Designing a minibinder against Stage III sporulation protein D

A lone histidine lies among the basic side chains and small hydrophobic patch of a largely helical site on Stage III sporulation protein D from Oscillospiraceae. Here a 72-residue minibinder was mutated against that site. All structures were predicted, and every judgment of binding was computed from them rather than measured.

Target sequence: MKERAVRLGEYIAEHGATVRSTARVFGISKSTVHKDISARLPAVQPALYEEVKAIIEKNKQERHIRGGMATKRKYAAQRQREQGR

Starting binder: PSRFERALAELAKEAGMSEADYAELYMIYLMAEDNEEAIRDIKKVMKEKGIDVKLFKKLLEKYGIPTKVIDQ

The two are predicted to dock like this:
Amino acid sequence: MKERAVRLGEYIAEHGATVRSTARVFGISKSTVHKDISARLPAVQPALYEEVKAIIEKNKQERHIRGGMATKRKYAAQRQREQGR
Amino acid sequence: PSRFERALAELAKEAGMSEADYAELYMIYLMAEDNEEAIRDIKKVMKEKGIDVKLFKKLLEKYGIPTKVIDQ
Repeated sequence: MKERAVRLGEYIAEHGATVRSTARVFGISKSTVHKDISARLPAVQPALYEEVKAIIEKNKQERHIRGGMATKRKYAAQRQREQGR
Repeated sequence: PSRFERALAELAKEAGMSEADYAELYMIYLMAEDNEEAIRDIKKVMKEKGIDVKLFKKLLEKYGIPTKVIDQ
């Protein structure tokens, strides 16, 4: 039987998922995902933890590469007016 | 390293954090979508572990990171 922390880690590694989307899919809080991934997973399966960490680091770097986070946030209101969602 | 990462590393040193505690907080920073989310999530864990949140606020301010959310 797989522990929840391992199931969460495998899901993130397979899908490149965010913590928020993973919490939603598994029906648990972000705080639970945090504890499982950040504290529990390295204790029970260190190799999977390192894989998940690398994916999360890549996702973080991609947000920075898109540039000016403050500028993006200020233009979000303008884009909402233009985007028909 | 980002300014947030510098603040977090200095926090770990000044608060005498274990490597495990530092790694946990660092992962929470990596998982956050922005600095406000990171601060909220890290503060929660720091309170659980008894780590000085006032020190964290001071170090974030030292590195020019807005800290309004930490006072909530």

The binder's second helix lay across the target's His34, Ile37 and Ile56, while acidic residues in the following loop and third helix met Arg20, Lys30 and Lys35.

The first step combined E33Q in the loop with E48M in the third helix, replacing glutamates paired with the target's Arg20 and Lys35. The variant ranked far lower. It had no reliable binding pose, perhaps because two salt bridges went at once.

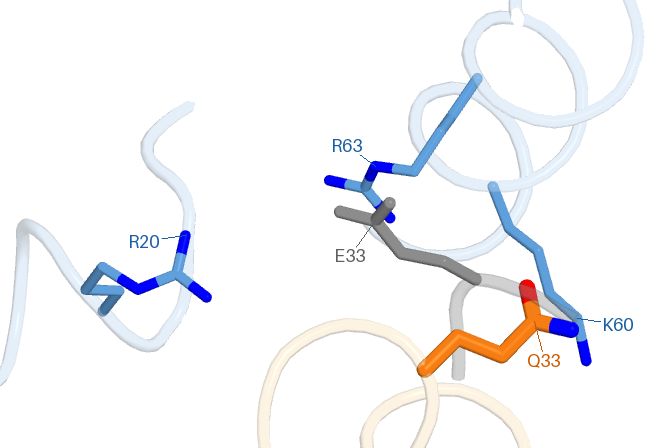
E33Q beside target Arg20, Lys60 and Arg63, with the old side chain gray, the new one orange and target residues blue. These views use one predicted model apiece and draw its polar contacts as dashes; the description keeps to bonds found in a majority of the models.

M27Q and I28E changed the second helix, where Met27 rested on the target's Ser38, Tyr49 and Lys53, and Ile28 on His34. The calculation strongly disfavored the pair. The binder could not be placed with confidence, suggesting that polar groups were poor substitutes for this nonpolar packing.

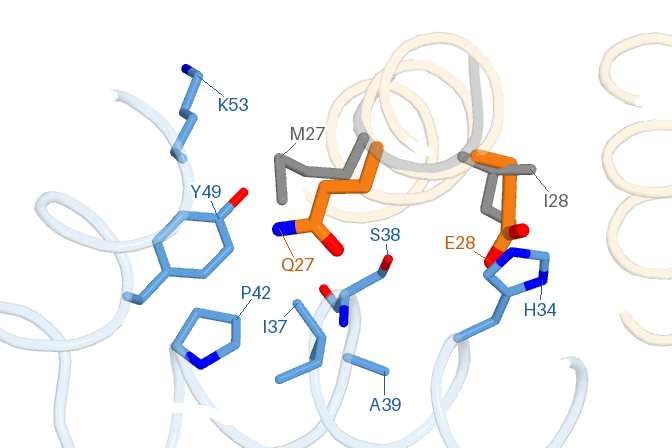
M27Q and I28E overlaid on the earlier pose, near target His34, Ser38, Tyr49 and Lys53.

M31D replaced a methionine at the end of the second helix that touched the target's Val19, His34, Ile37 and Ile56. The modelled interface improved, and this became the working design. Asp31 hydrogen-bonded to the backbone of Val19 and Arg20, while the binder's Met27 took up contact with His34 and Ile56. Backbone NH groups are good partners for a carboxylate, which probably outweighed the contacts lost elsewhere.

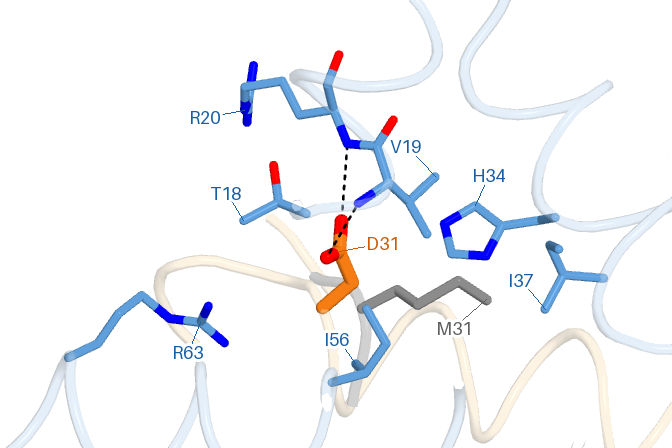
M31D among target Val19, Arg20, His34 and Ile56.

Next came M27L and L30W in the same helix. Met27 lay against the target's His34, Tyr49, Lys53 and Ile56; Leu30 touched Glu57 and bonded through its backbone to Arg63. The variant was predicted to bind more tightly, and both mutations were kept. Leu27 retained Lys53 and Ile56, and Trp30 covered Glu57 and Lys60. The broad indole may suit those long side chains, although neither mutation was tested alone.

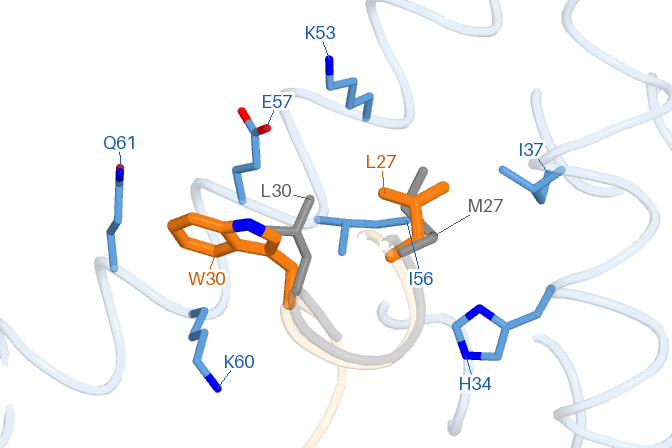
M27L and L30W against target Lys53, Ile56, Glu57 and Lys60.

E24F replaced a second-helix glutamate that now formed a salt bridge with the target's Lys35. By the model, binding became much less likely. No dependable pose emerged, plausibly because a phenyl ring could not replace the charge pairing.

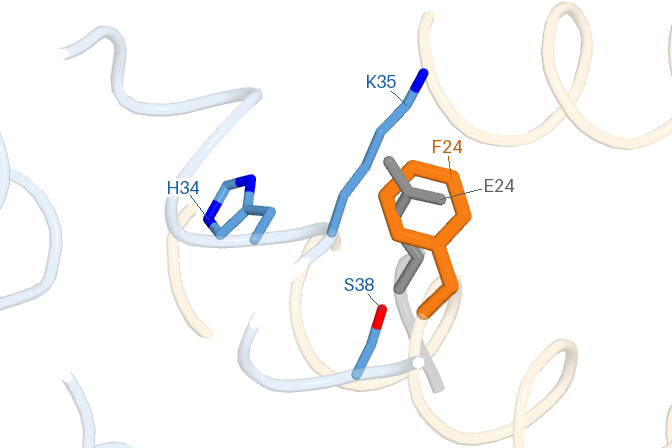
E24F near target His34, Lys35 and Ser38.

Y29F and E37N altered a second-helix tyrosine lying on the target's Lys60 and a third-helix glutamate bridging Arg20 and Lys30. The modelled interface deteriorated sharply. Phe29 preserved the tyrosine's contacts, but Asn37 found no lasting partner, so the missing salt bridges were the likelier cause.

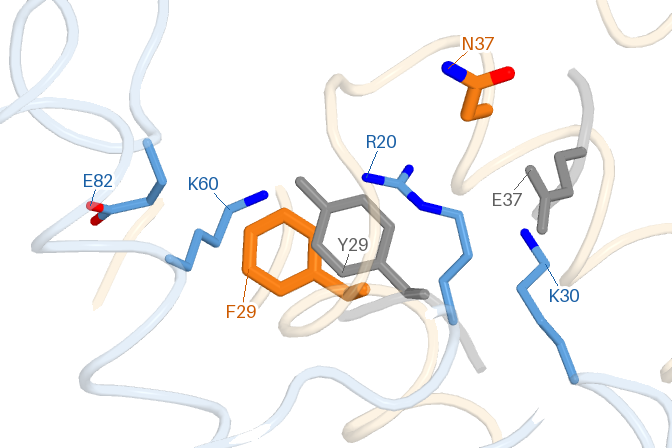
Y29F and E37N with target Arg20, Lys30 and Lys60.

Y26F removed a second-helix hydroxyl bonded to the target's Glu57, while D31E lengthened the acid held by the backbone of Val19 and Arg20. Together they ranked far below the working design. Phe26 lost steady contact, whereas Glu31 kept the backbone bonds. Its extra length may have shifted the binder, but the two effects could not be separated.

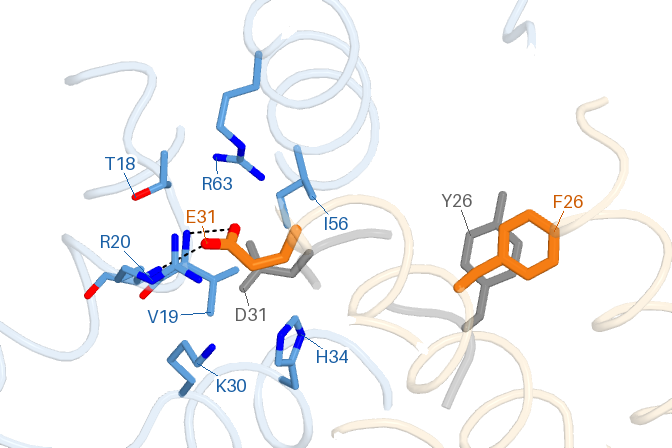
D31E and Y26F, with target Thr18, Val19, Arg20 and His34.

E48K reversed the charge of the glutamate facing the target's Lys35 from the third helix. Predicted binding weakened. Lys48 only grazed Ser31, and the binder's Glu24 also lost its bridge to Lys35, consistent with that lysine preferring acidic neighbors.

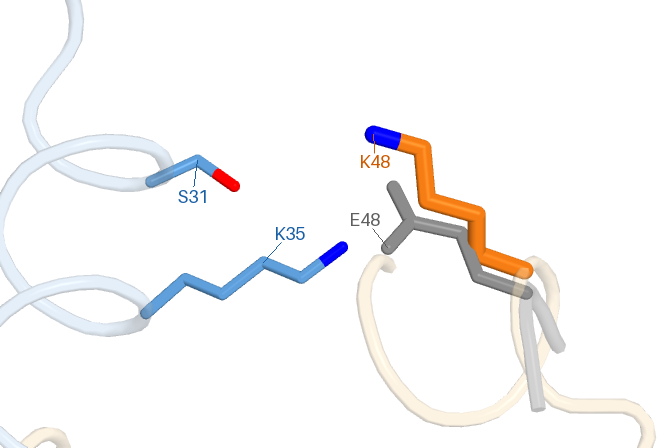
E48K beside target Ser31 and Lys35.

A23S, E33W and E37Q were made together. Ala23 in the second helix touched the target's Ser38, Glu33 brushed Arg20 and Arg63, and Glu37 paired with Arg20 and Lys30. This combination was heavily disfavored by the calculation. It yielded no trustworthy pose; neutralizing Glu37 was one plausible contributor.

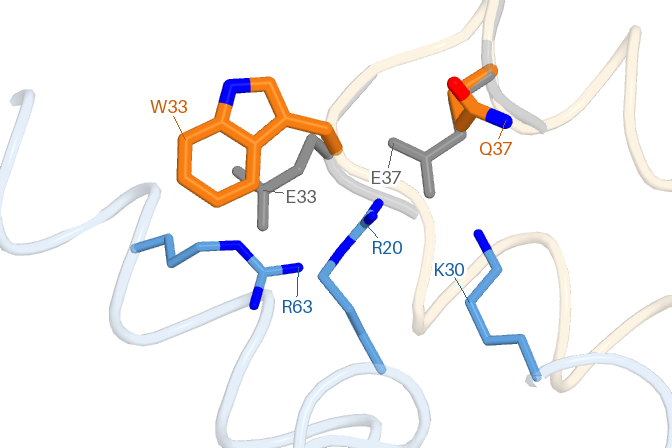
E33W and E37Q overlaid on the earlier pose, near target Arg20, Lys30 and Arg63.

Another step joined A20S, Y26L and M46L. In the second helix, Ala20 touched the target's Ala39 and Tyr26 met Lys53 and Glu57; Met46 in the third had no steady partner. The variant ranked higher and became the working design. Ser20 stayed on Ala39, and neither new leucine held the target. The binder's Leu27 gained Ile37 and Ser38, but it had also done so in rejected variants, so the contacts did not explain the gain.

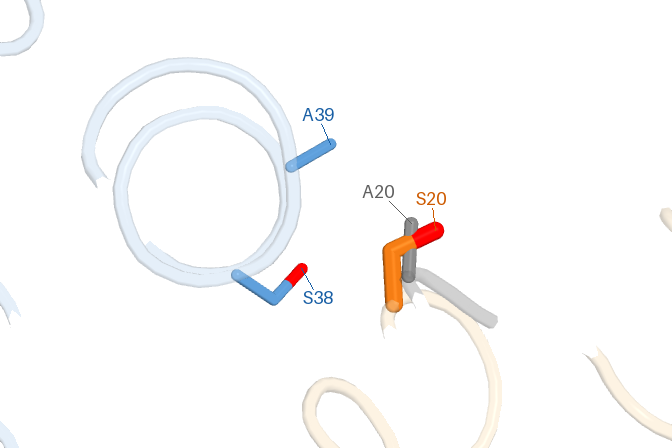
A20S beside target Ser38 and Ala39.

E37T, V45A and E48W changed the third helix, where Glu37 bridged the target's Arg20 and Lys30, Val45 skimmed Lys35, and Glu48 paired with it. Much weaker binding was predicted. Thr37 and Ala45 made no lasting contact and Trp48 scarcely reached Lys35, pointing again to lost charge pairs.

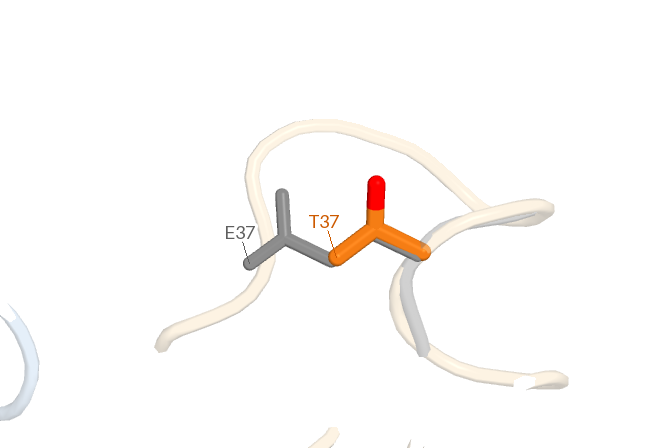
E37T with the old binder overlaid on the new pose and no target residue close enough to draw.

E24G and D31H replaced the acids that met the target's Lys35 and the backbone of Val19 and Arg20, respectively. The result was far less likely to bind, by the model. Its placement was uncertain: glycine may have loosened the helix, and histidine may have fitted poorly against that backbone.

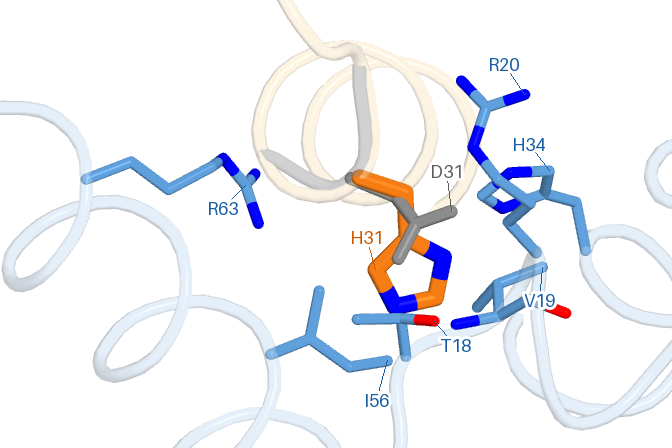
D31H overlaid on the earlier pose, near target Val19, Arg20 and His34.

E33M exchanged the loop glutamate paired with the target's Arg20. The ranking was essentially unchanged, and Glu33 was retained. Met33 lay against Arg20 and Arg63, so packing apparently compensated for the salt bridge. This hinted that E48M had been the costlier mutation in the first step.

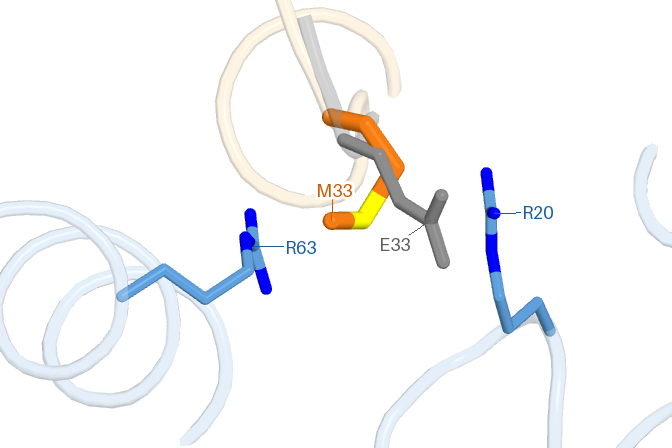
E33M with target Arg20 and Arg63.

L27V, D31N and D41T followed. Leu27 contacted the target's Ile37, Ser38, Lys53 and Ile56, Asp31 held the backbone of Val19 and Arg20, and Asp41 in the third helix paired with Lys30. The ranking fell steeply. No convincing pose remained, possibly reflecting shorter nonpolar reach and the loss of two negative charges.

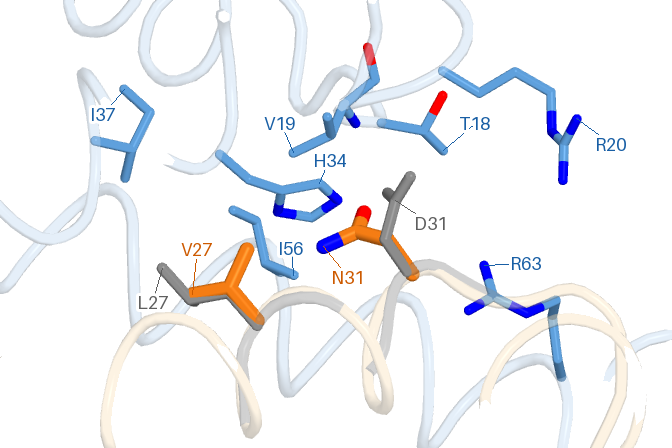
D31N and L27V overlaid on the earlier pose, near target Val19, Arg20, Ile37 and Ile56.

E24D shortened a partner of the target's Lys35 by one methylene. The calculation disfavored it. Asp24 settled on Ser38 instead, and the binder's Leu27 lost Ile37, suggesting that reach mattered here as well as charge.

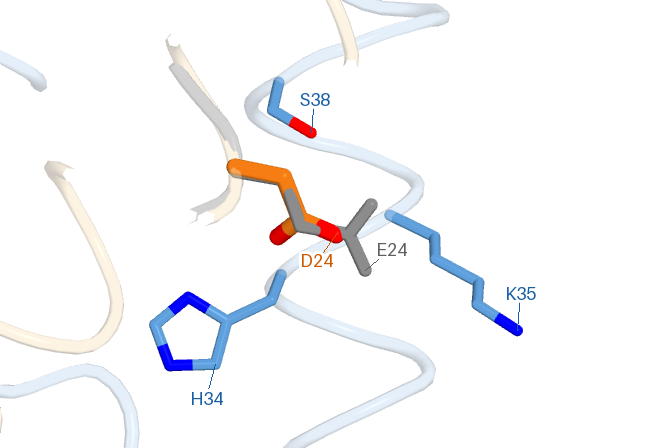
E24D near target His34, Lys35 and Ser38.

I28R and W30F replaced the isoleucine on the target's His34 and the tryptophan spanning Lys53, Ile56, Glu57 and Lys60. The modelled interface deteriorated greatly. Arg28 kept His34 and hydrogen-bonded to Ser31, but Phe30 missed Lys53, and the binder's Glu24 and Glu37 lost their bridges to Lys35 and Arg20. Positive charge near a basic surface, the smaller ring, or both could have been responsible.

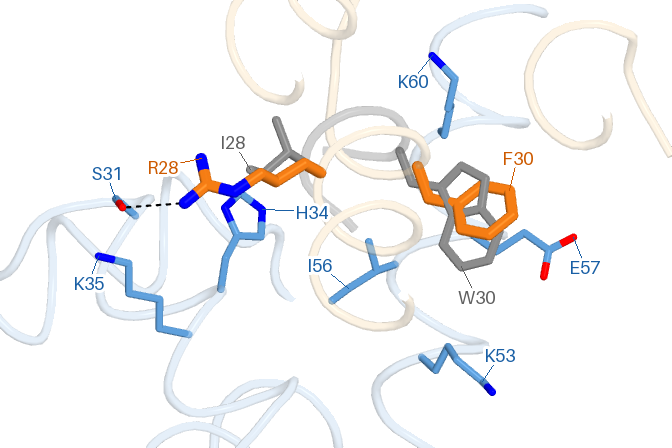
W30F and I28R with target Ser31, His34, Lys53 and Lys60.

The best design overall carried A20S, Y26L, M27L, L30W, M31D and M46L, and ranked far above the start.

Final binder: PSRFERALAELAKEAGMSESDYAELLLIYWDAEDNEEAIRDIKKVLKEKGIDVKLFKKLLEKYGIPTKVIDQ

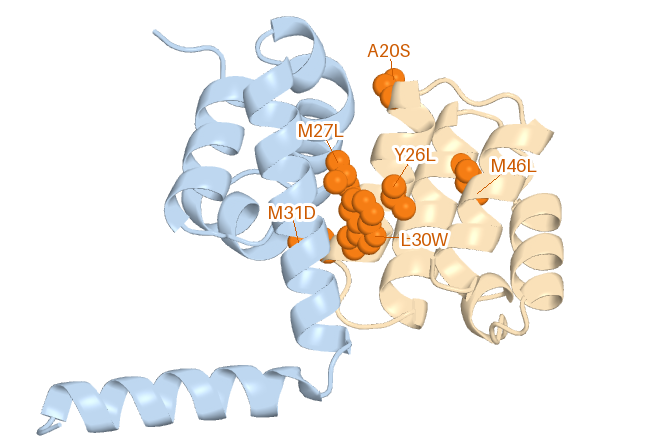
The final complex, with the target pale blue, the binder pale orange and the mutated side chains as orange spheres.

For this target, the predictions favored a binder with aspartate at position 31, the one gain traced to a single mutation, to meet the backbone of Val19 and Arg20. They also favored nonpolar packing from the second helix: Leu27 against the target's Ile37 and Ile56, Ile28 against His34, and Trp30 across Lys53, Glu57 and Lys60.

Around that core, the preferred designs kept glutamates at positions 24 and 48 for the target's Lys35 and, on evidence from combined mutations only, Glu37 for Arg20 and Lys30 and Asp41 for Lys30. Binder position 33 tolerated methionine. The calculations argued against neutralizing or reversing the other interface acids, shortening Glu24, or putting polar side chains at positions 27 and 28.